Target, CMP deaminase from Paenibacillus: MSQDELFMREAIKLSKLAVEHGNEPFGAILVKDGEIVFTNENQIYSATDPTFHAEAGLLRRFCEETHITDLHEYTLYSSCEPCYMCSGAMVWTNVGRLVYSASNMELCSILGEQGSPCSQIVFENSHHKPDITAGILREESLSILAAYFSHNTKG

Starting design, a 69-residue minibinder: DPQEEAEVRRMVERARELMAKGSVDDLSEEERVEAQMLKAQFLDFALRGNPLAARALAELERWVFRDKQ

In silico complex, binder last:
Amino acid sequence: MSQDELFMREAIKLSKLAVEHGNEPFGAILVKDGEIVFTNENQIYSATDPTFHAEAGLLRRFCEETHITDLHEYTLYSSCEPCYMCSGAMVWTNVGRLVYSASNMELCSILGEQGSPCSQIVFENSHHKPDITAGILREESLSILAAYFSHNTKG
Amino acid sequence: DPQEEAEVRRMVERARELMAKGSVDDLSEEERVEAQMLKAQFLDFALRGNPLAARALAELERWVFRDKQ
């Protein structure tokens, strides 16, 4: 199992914890020099904040707690491709590398919605683009997304 | 919150199992990543005011530092 797979498995565990905590199945971790330095899970319902996504929430909290605002040496692992808002947050914090599992196109397929390559759209039209690795442990993340959203779409 | 308390207690139990293996060097690569994750999660709970997580964070950090001496 590669180091990216080991780290992504932890982000995916956070996506499961988000559901246990009453939120949507999205999790993120931040890594520097091979060490996990910060974590966050989706908190949109528990925090009563529709912008409290796993990624954007992580970046906001990390910068506030550490006073570090330039993350070019950091890698963000996300259980799902960041949305437009979260991708914008990575631009503003200069995140060096993004690794994600399920793509937005794959999530939207589960939802029965029109998807987009949302992170790519943001990064290609911004002053900064992280190095991107996509699809790490995608089947594991997709299984969680499908289980959660099929319950909510068939109820 | 009873759910948070139970969750933190499970994390503490797991952290102590890993520390009982001896030192960081005695952990597998997978276990080292797990220990890093527990440390980061204890920090998250401690920032939200959980005193058990704060103590567990300090214990885990001392264990890691001990091995670097």

The site lay across a helical stretch of the target from Q3 to H21, a loop and strand from G34 to T39, and a further helix bearing R61 and E65. The binder met it mainly with its second helix, while binder E7 reached target H21 from the first. All structures and binding outcomes described here were computed rather than measured.

Each mutant was made from the best design so far, called the baseline, and compared with it.

## Mutant 1: position 40

Replacing A with V at position 40 left predicted binding about the same. The alanine in the binder's second helix had only grazed target I36 and T39, whereas valine lay against the whole strand segment from I36 to T39. However, binder L43 and L47 lost contact with target F38 and E65, which may have offset the gain. The baseline was retained.

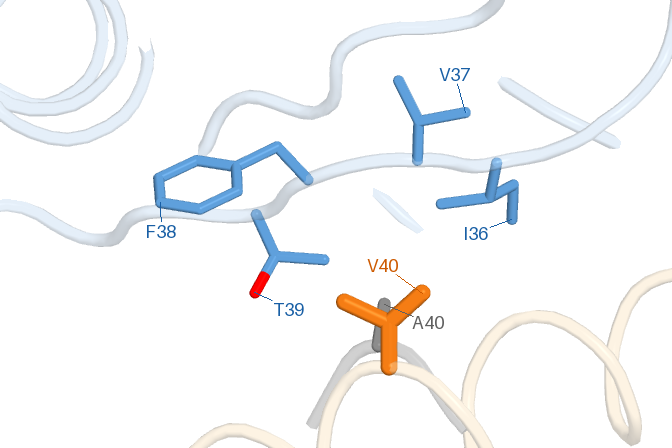
A to V at binder position 40 beside target I36, V37, F38 and T39, with the old side chain gray, the new one orange and target residues blue. Dashes in these pictures mark polar contacts in a single prediction; some don't hold up in repeat predictions, and the text doesn't count them.

## Mutant 2: position 43

The mutant with L to M at position 43 scored level with the baseline and was not kept. Leucine had rested against target F38, but the more flexible methionine found no stable partner. The contact with F38 therefore seemed to contribute little.

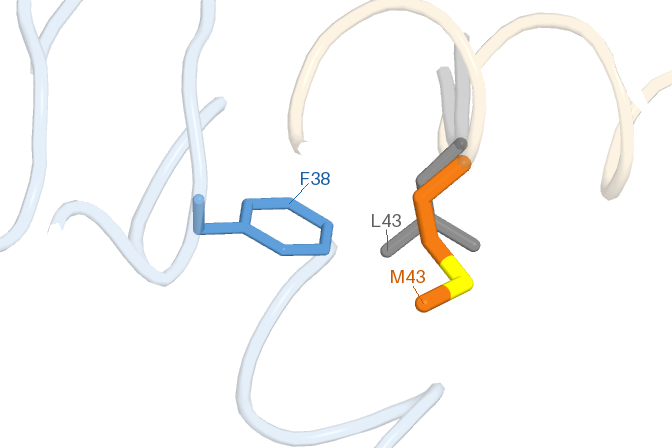
L to M at binder position 43, shown with target F38.

## Mutant 3: position 36

With Q to R at position 36, the binder was predicted to bind worse. Glutamine had hydrogen-bonded to the backbone of target G34 and I36 while lying against E35 and I36. Arginine lost the bond to I36 and the contact with E35. Binder A40 moved against target I36, and binder L43 left target F38. An amide can both donate and accept hydrogen bonds, whereas arginine's side chain only donates, so glutamine probably suited this exposed backbone better. It stayed.

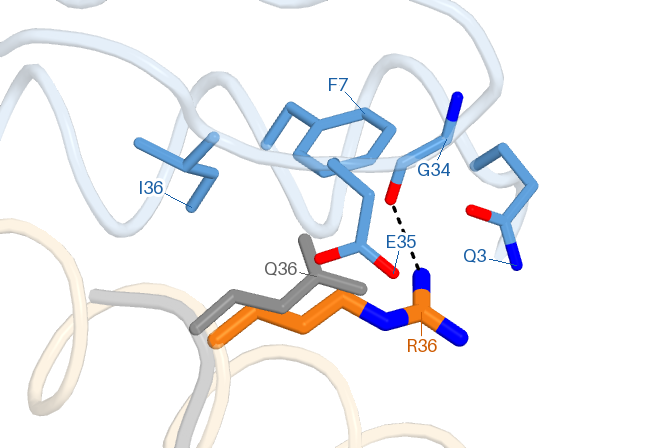
Q to R at binder position 36, with target Q3, F7, G34, E35 and I36.

## Mutant 4: position 40

A to T at position 40 scored far below the baseline and was discarded. The complex could not be modelled reliably, leaving no new contacts to examine. Threonine is close in shape to the tolerated valine, so its hydroxyl was the likelier problem: a polar group buried against the target strand without a partner would be costly.

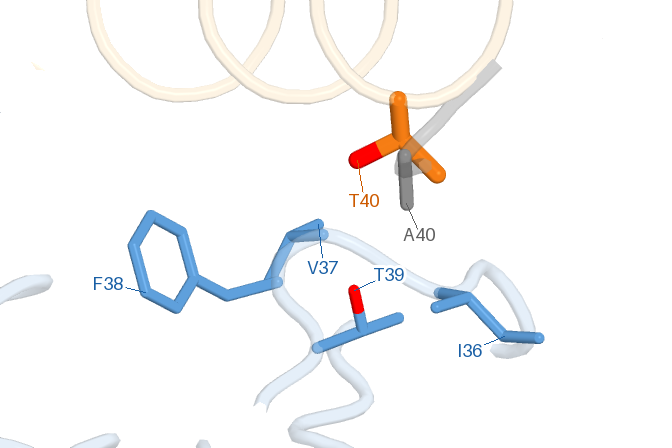
A to T at binder position 40, near target I36, V37, F38 and T39.

## Mutant 5: positions 29, 33 and 36

This mutant combined E to F at position 29, V to I at position 33 and Q to R at position 36, and was predicted to bind far worse. In the baseline, binder E29 touched target L6, and binder V33 nestled against target L6, F7 and E10. No dependable binding geometry emerged for the mutant. Arginine at 36 had already been unfavorable alone, but the further loss could not be assigned to either of the other replacements. All three were dropped.

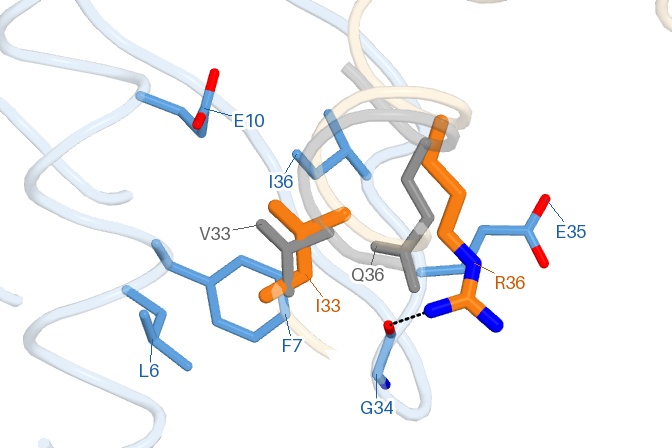
Q to R at binder position 36 and V to I at 33, with target L6, F7, E10, G34, E35 and I36.

## Mutant 6: position 7

Replacing E with G at position 7 gave a mutant that scored below the baseline. The hydrogen bond from the binder's first helix to target H21 disappeared, as did the contact between binder L43 and target F38. Losing that bond was a plausible cause, although glycine also tends to destabilize helices. Glutamate was retained.

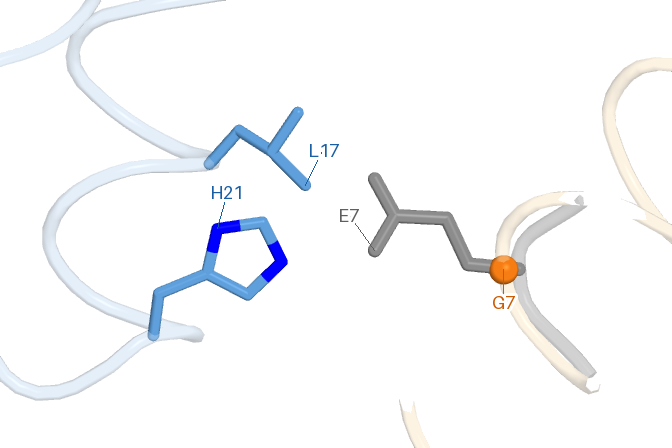
E to G at binder position 7, beside target L17 and H21.

## Mutant 7: position 36

Predicted binding was far worse after Q to H at position 36, and the binder's placement became uncertain. Histidine can form hydrogen bonds, but its shorter, rigid side chain may have been unable to reproduce glutamine's bonds to the backbone of target G34 and I36. Together with the arginine result, this suggested a need for precise geometry. The baseline stood.

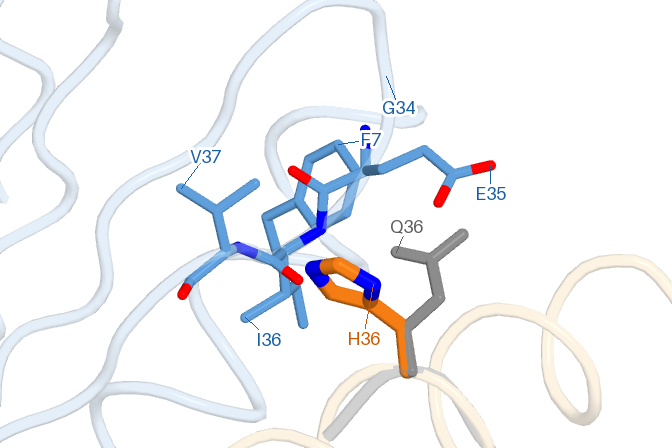
Q to H at binder position 36, with the mutant laid onto the earlier design's pose beside target F7, G34, E35, I36 and V37.

## Mutant 8: position 47

L to V at position 47 made no clear difference to predicted binding and was set aside. Leucine had leaned on target E65, which the shorter valine scarcely reached. Binder R48 also came near the similarly charged target R61, and binder L43 lost target F38. This end of the second helix appeared to tolerate looser packing.

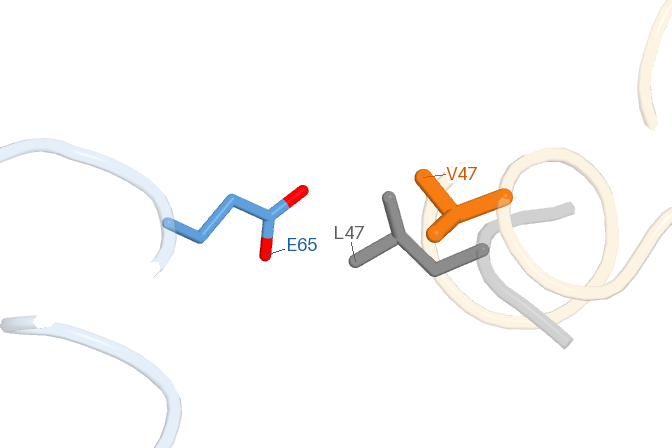
L to V at binder position 47, next to target E65.

## Mutant 9: positions 3, 41 and 43

Together, Q to F at position 3, Q to V at position 41 and L to Y at position 43 scored below the baseline. Binder F3 settled against target H21, where glutamine had only brushed E20 and H21. Binder V41 traded faint contacts with target L14 and L17 for a faint one with T39. Binder Y43 left target F38 to touch and hydrogen-bond with E65. These contacts did not explain the decline or single out a cause, and none of the replacements was kept.

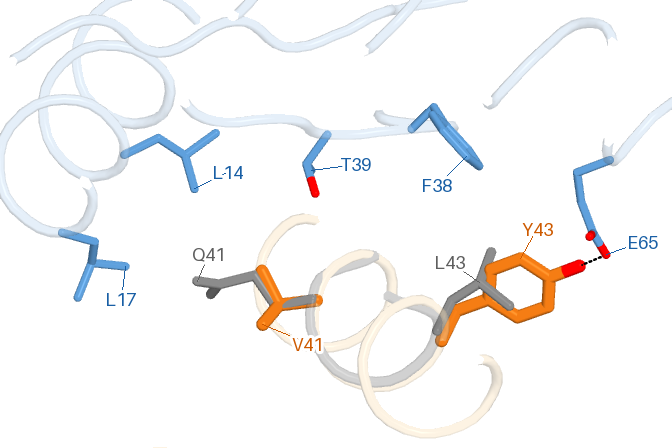
L to Y at binder position 43 and Q to V at 41, with target L14, L17, F38, T39 and E65.

## Mutant 10: position 29

The E to D replacement at position 29 scored about the same as the baseline. Aspartate kept the negative charge but, being one methylene shorter, made only a glancing contact with target L6. Close packing by this binder residue seemed dispensable. The baseline was unchanged.

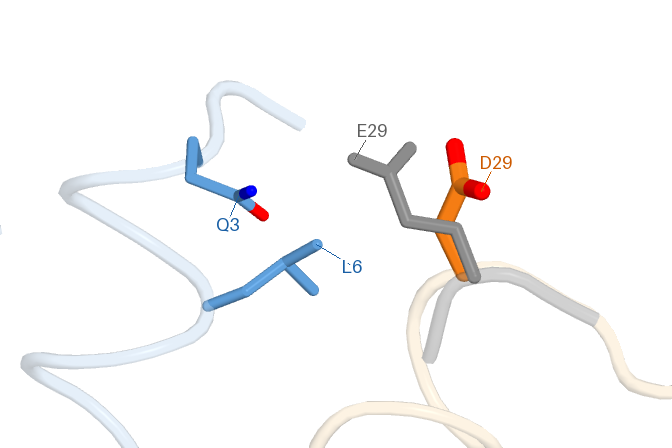
E to D at binder position 29, with target Q3 and L6.

## Mutant 11: position 47

With L to M at position 47, the binder was predicted to bind about as well as before. Methionine kept leucine's contact with target E65 and also reached F38, while binder L43 lost its own contact with that ring. One hydrophobic contact may simply have substituted for another. Leucine remained.

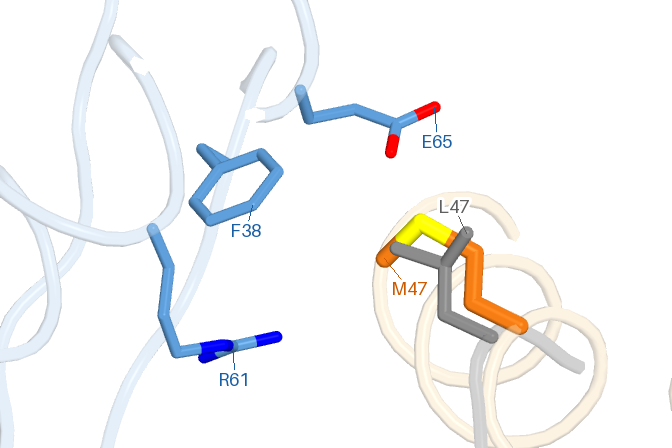
M in place of L at binder position 47, with target F38, R61 and E65.

## Mutant 12: position 37

M to F at position 37 scored above the baseline. Methionine, in the middle of the binder's second helix, had extended among target E10, L14, I29, I36 and T39. Phenylalanine kept E10, L14 and T39, gave up both isoleucines and added K13. Binder Q41 also gained a hydrogen bond to target T39. The broad ring may have fitted well against L14 and the aliphatic stems of the target's charged residues, though the new bond could also have helped. This mutant became the baseline.

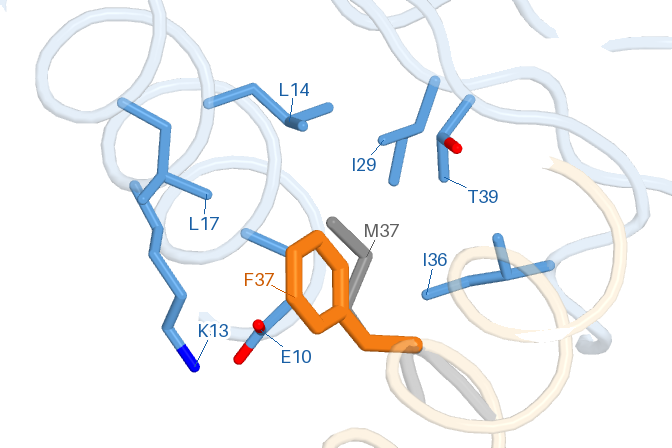
M to F at binder position 37, among target E10, K13, L14, L17, I29, I36 and T39.

## Mutant 13: position 39

Predicted binding was essentially unchanged by K to R at position 39. Lysine had formed a salt bridge with target E35, whereas arginine, despite carrying the same charge, only skimmed target I36. The bridge apparently added little, as is common for ion pairs exposed to water. The replacement was not carried forward.

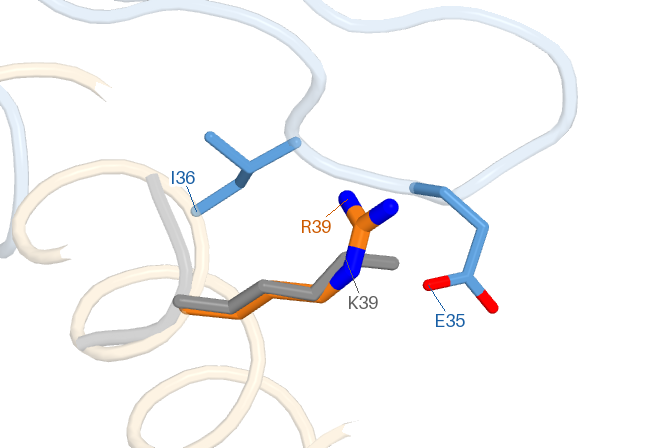
K to R at binder position 39, near target E35 and I36.

## Mutant 14: position 7

The mutant carrying E to K at position 7 was predicted to bind far worse and was rejected. Lysine formed a salt bridge with target E20 and lay against H21, but lost glutamate's hydrogen bond to that histidine. Glycine had lost the same bond, suggesting that an acceptor for H21 mattered more than charge pairing with E20. The contacts did not account for the size of the drop.

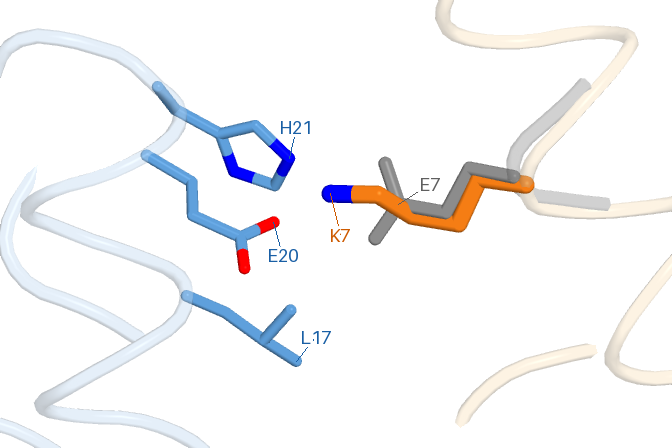
E to K at binder position 7, with target L17, E20 and H21.

## Mutant 15: positions 23, 41 and 45

S to R at position 23, Q to M at position 41 and F to H at position 45 were jointly predicted to bind better. Binder positions 23, in a loop, and 45, in the second helix, had no persistent target contact before or after. Binder M41 exchanged glutamine's hydrogen bond to target T39 for packing against L14 and T39, plausibly extending the hydrophobic patch beside binder F37. Binder E7 also settled against target H21, near the like-charged E20. No single replacement could be credited, and all three entered the new baseline.

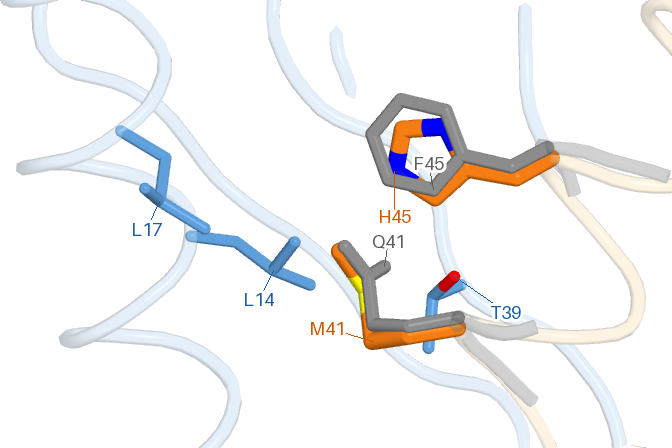
Q to M at binder position 41 and F to H at 45, with target L14, L17 and T39.

## Mutant 16: position 37

Reverting F to M at position 37 scored on a par with the baseline. Methionine regained target I29 and I36 and lost K13, while binder V33 lost target E10 and binder M41 lost target T39. Phenylalanine's earlier advantage thus seemed to depend on its surroundings, perhaps because binder M41 now helped cover target L14. Phenylalanine was retained.

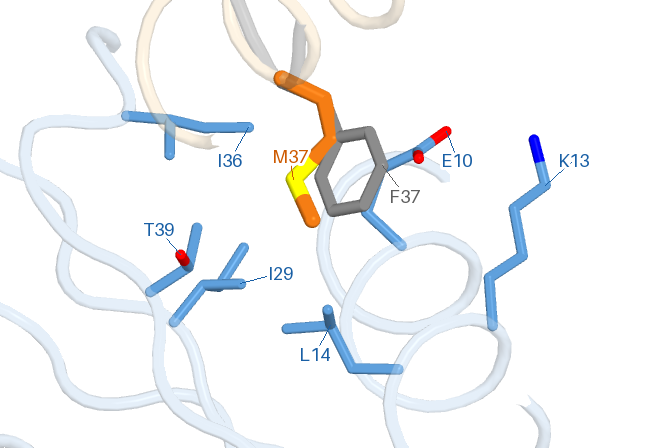
F to M at binder position 37, with target E10, K13, L14, I29, I36 and T39.

## Mutant 17: positions 11, 13 and 34

The combination of M to Y at position 11, E to A at position 13 and E to D at position 34 scored below the baseline. In the binder's first helix, Y11 gained a marginal contact with target L17, and position 13 still had no lasting partner. Binder E34 had only brushed target E10 and K13; aspartate formed a salt bridge with K13 but sat close to the negative E10. Binder E7 also stopped packing against target H21. Repulsion or that lost packing may have contributed, but the replacements were not tested separately. None was adopted.

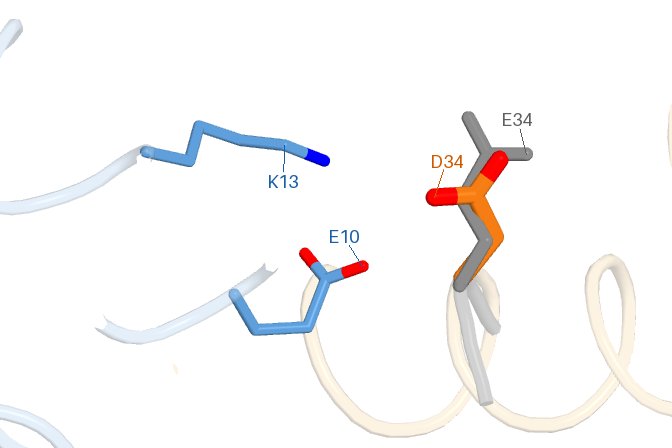
E to D at binder position 34, beside target E10 and K13.

## The final design

Mutant 15 was the best overall and was predicted to bind better than the starting design, with a confidently modelled interface. It carried S to R at position 23, M to F at position 37, Q to M at position 41 and F to H at position 45.

Final sequence: DPQEEAEVRRMVERARELMAKGRVDDLSEEERVEAQFLKAMFLDHALRGNPLAARALAELERWVFRDKQ

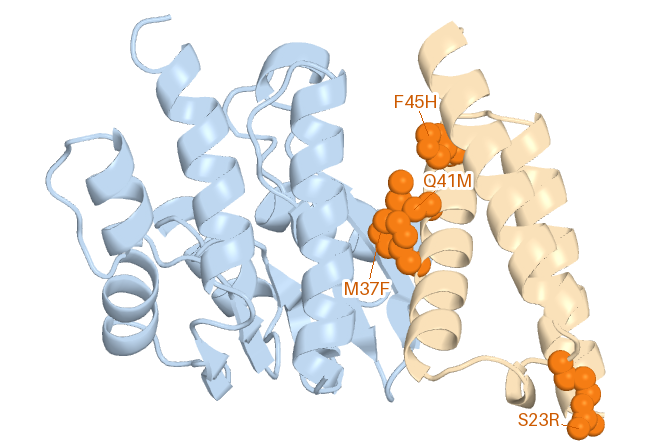
The whole final complex, with the target pale blue, the binder pale orange and side chains that differ from the start as orange spheres.

The predictions favored two specific polar residues on the binder: glutamine at 36, bonding to the backbone of target G34 and I36, and glutamate at 7, bonding to target H21. They also favored a large hydrophobic side chain at 37 over target E10, L14 and T39, either phenylalanine or, in the final background, methionine. Methionine at 41 extended that patch, although its benefit was never isolated. Position 40 accepted the small, nonpolar alanine or valine.

Binder V33 against target L6, F7 and E10, and the salt bridges from binder E30 and D44 to target R9 and R61, persisted but were not tested individually. Binder positions 29, 39, 43 and 47 tolerated conservative replacements. The predictions argued against arginine or histidine at 36, glycine or lysine at 7, and threonine at 40, and a new salt bridge was not by itself a sign of better predicted binding.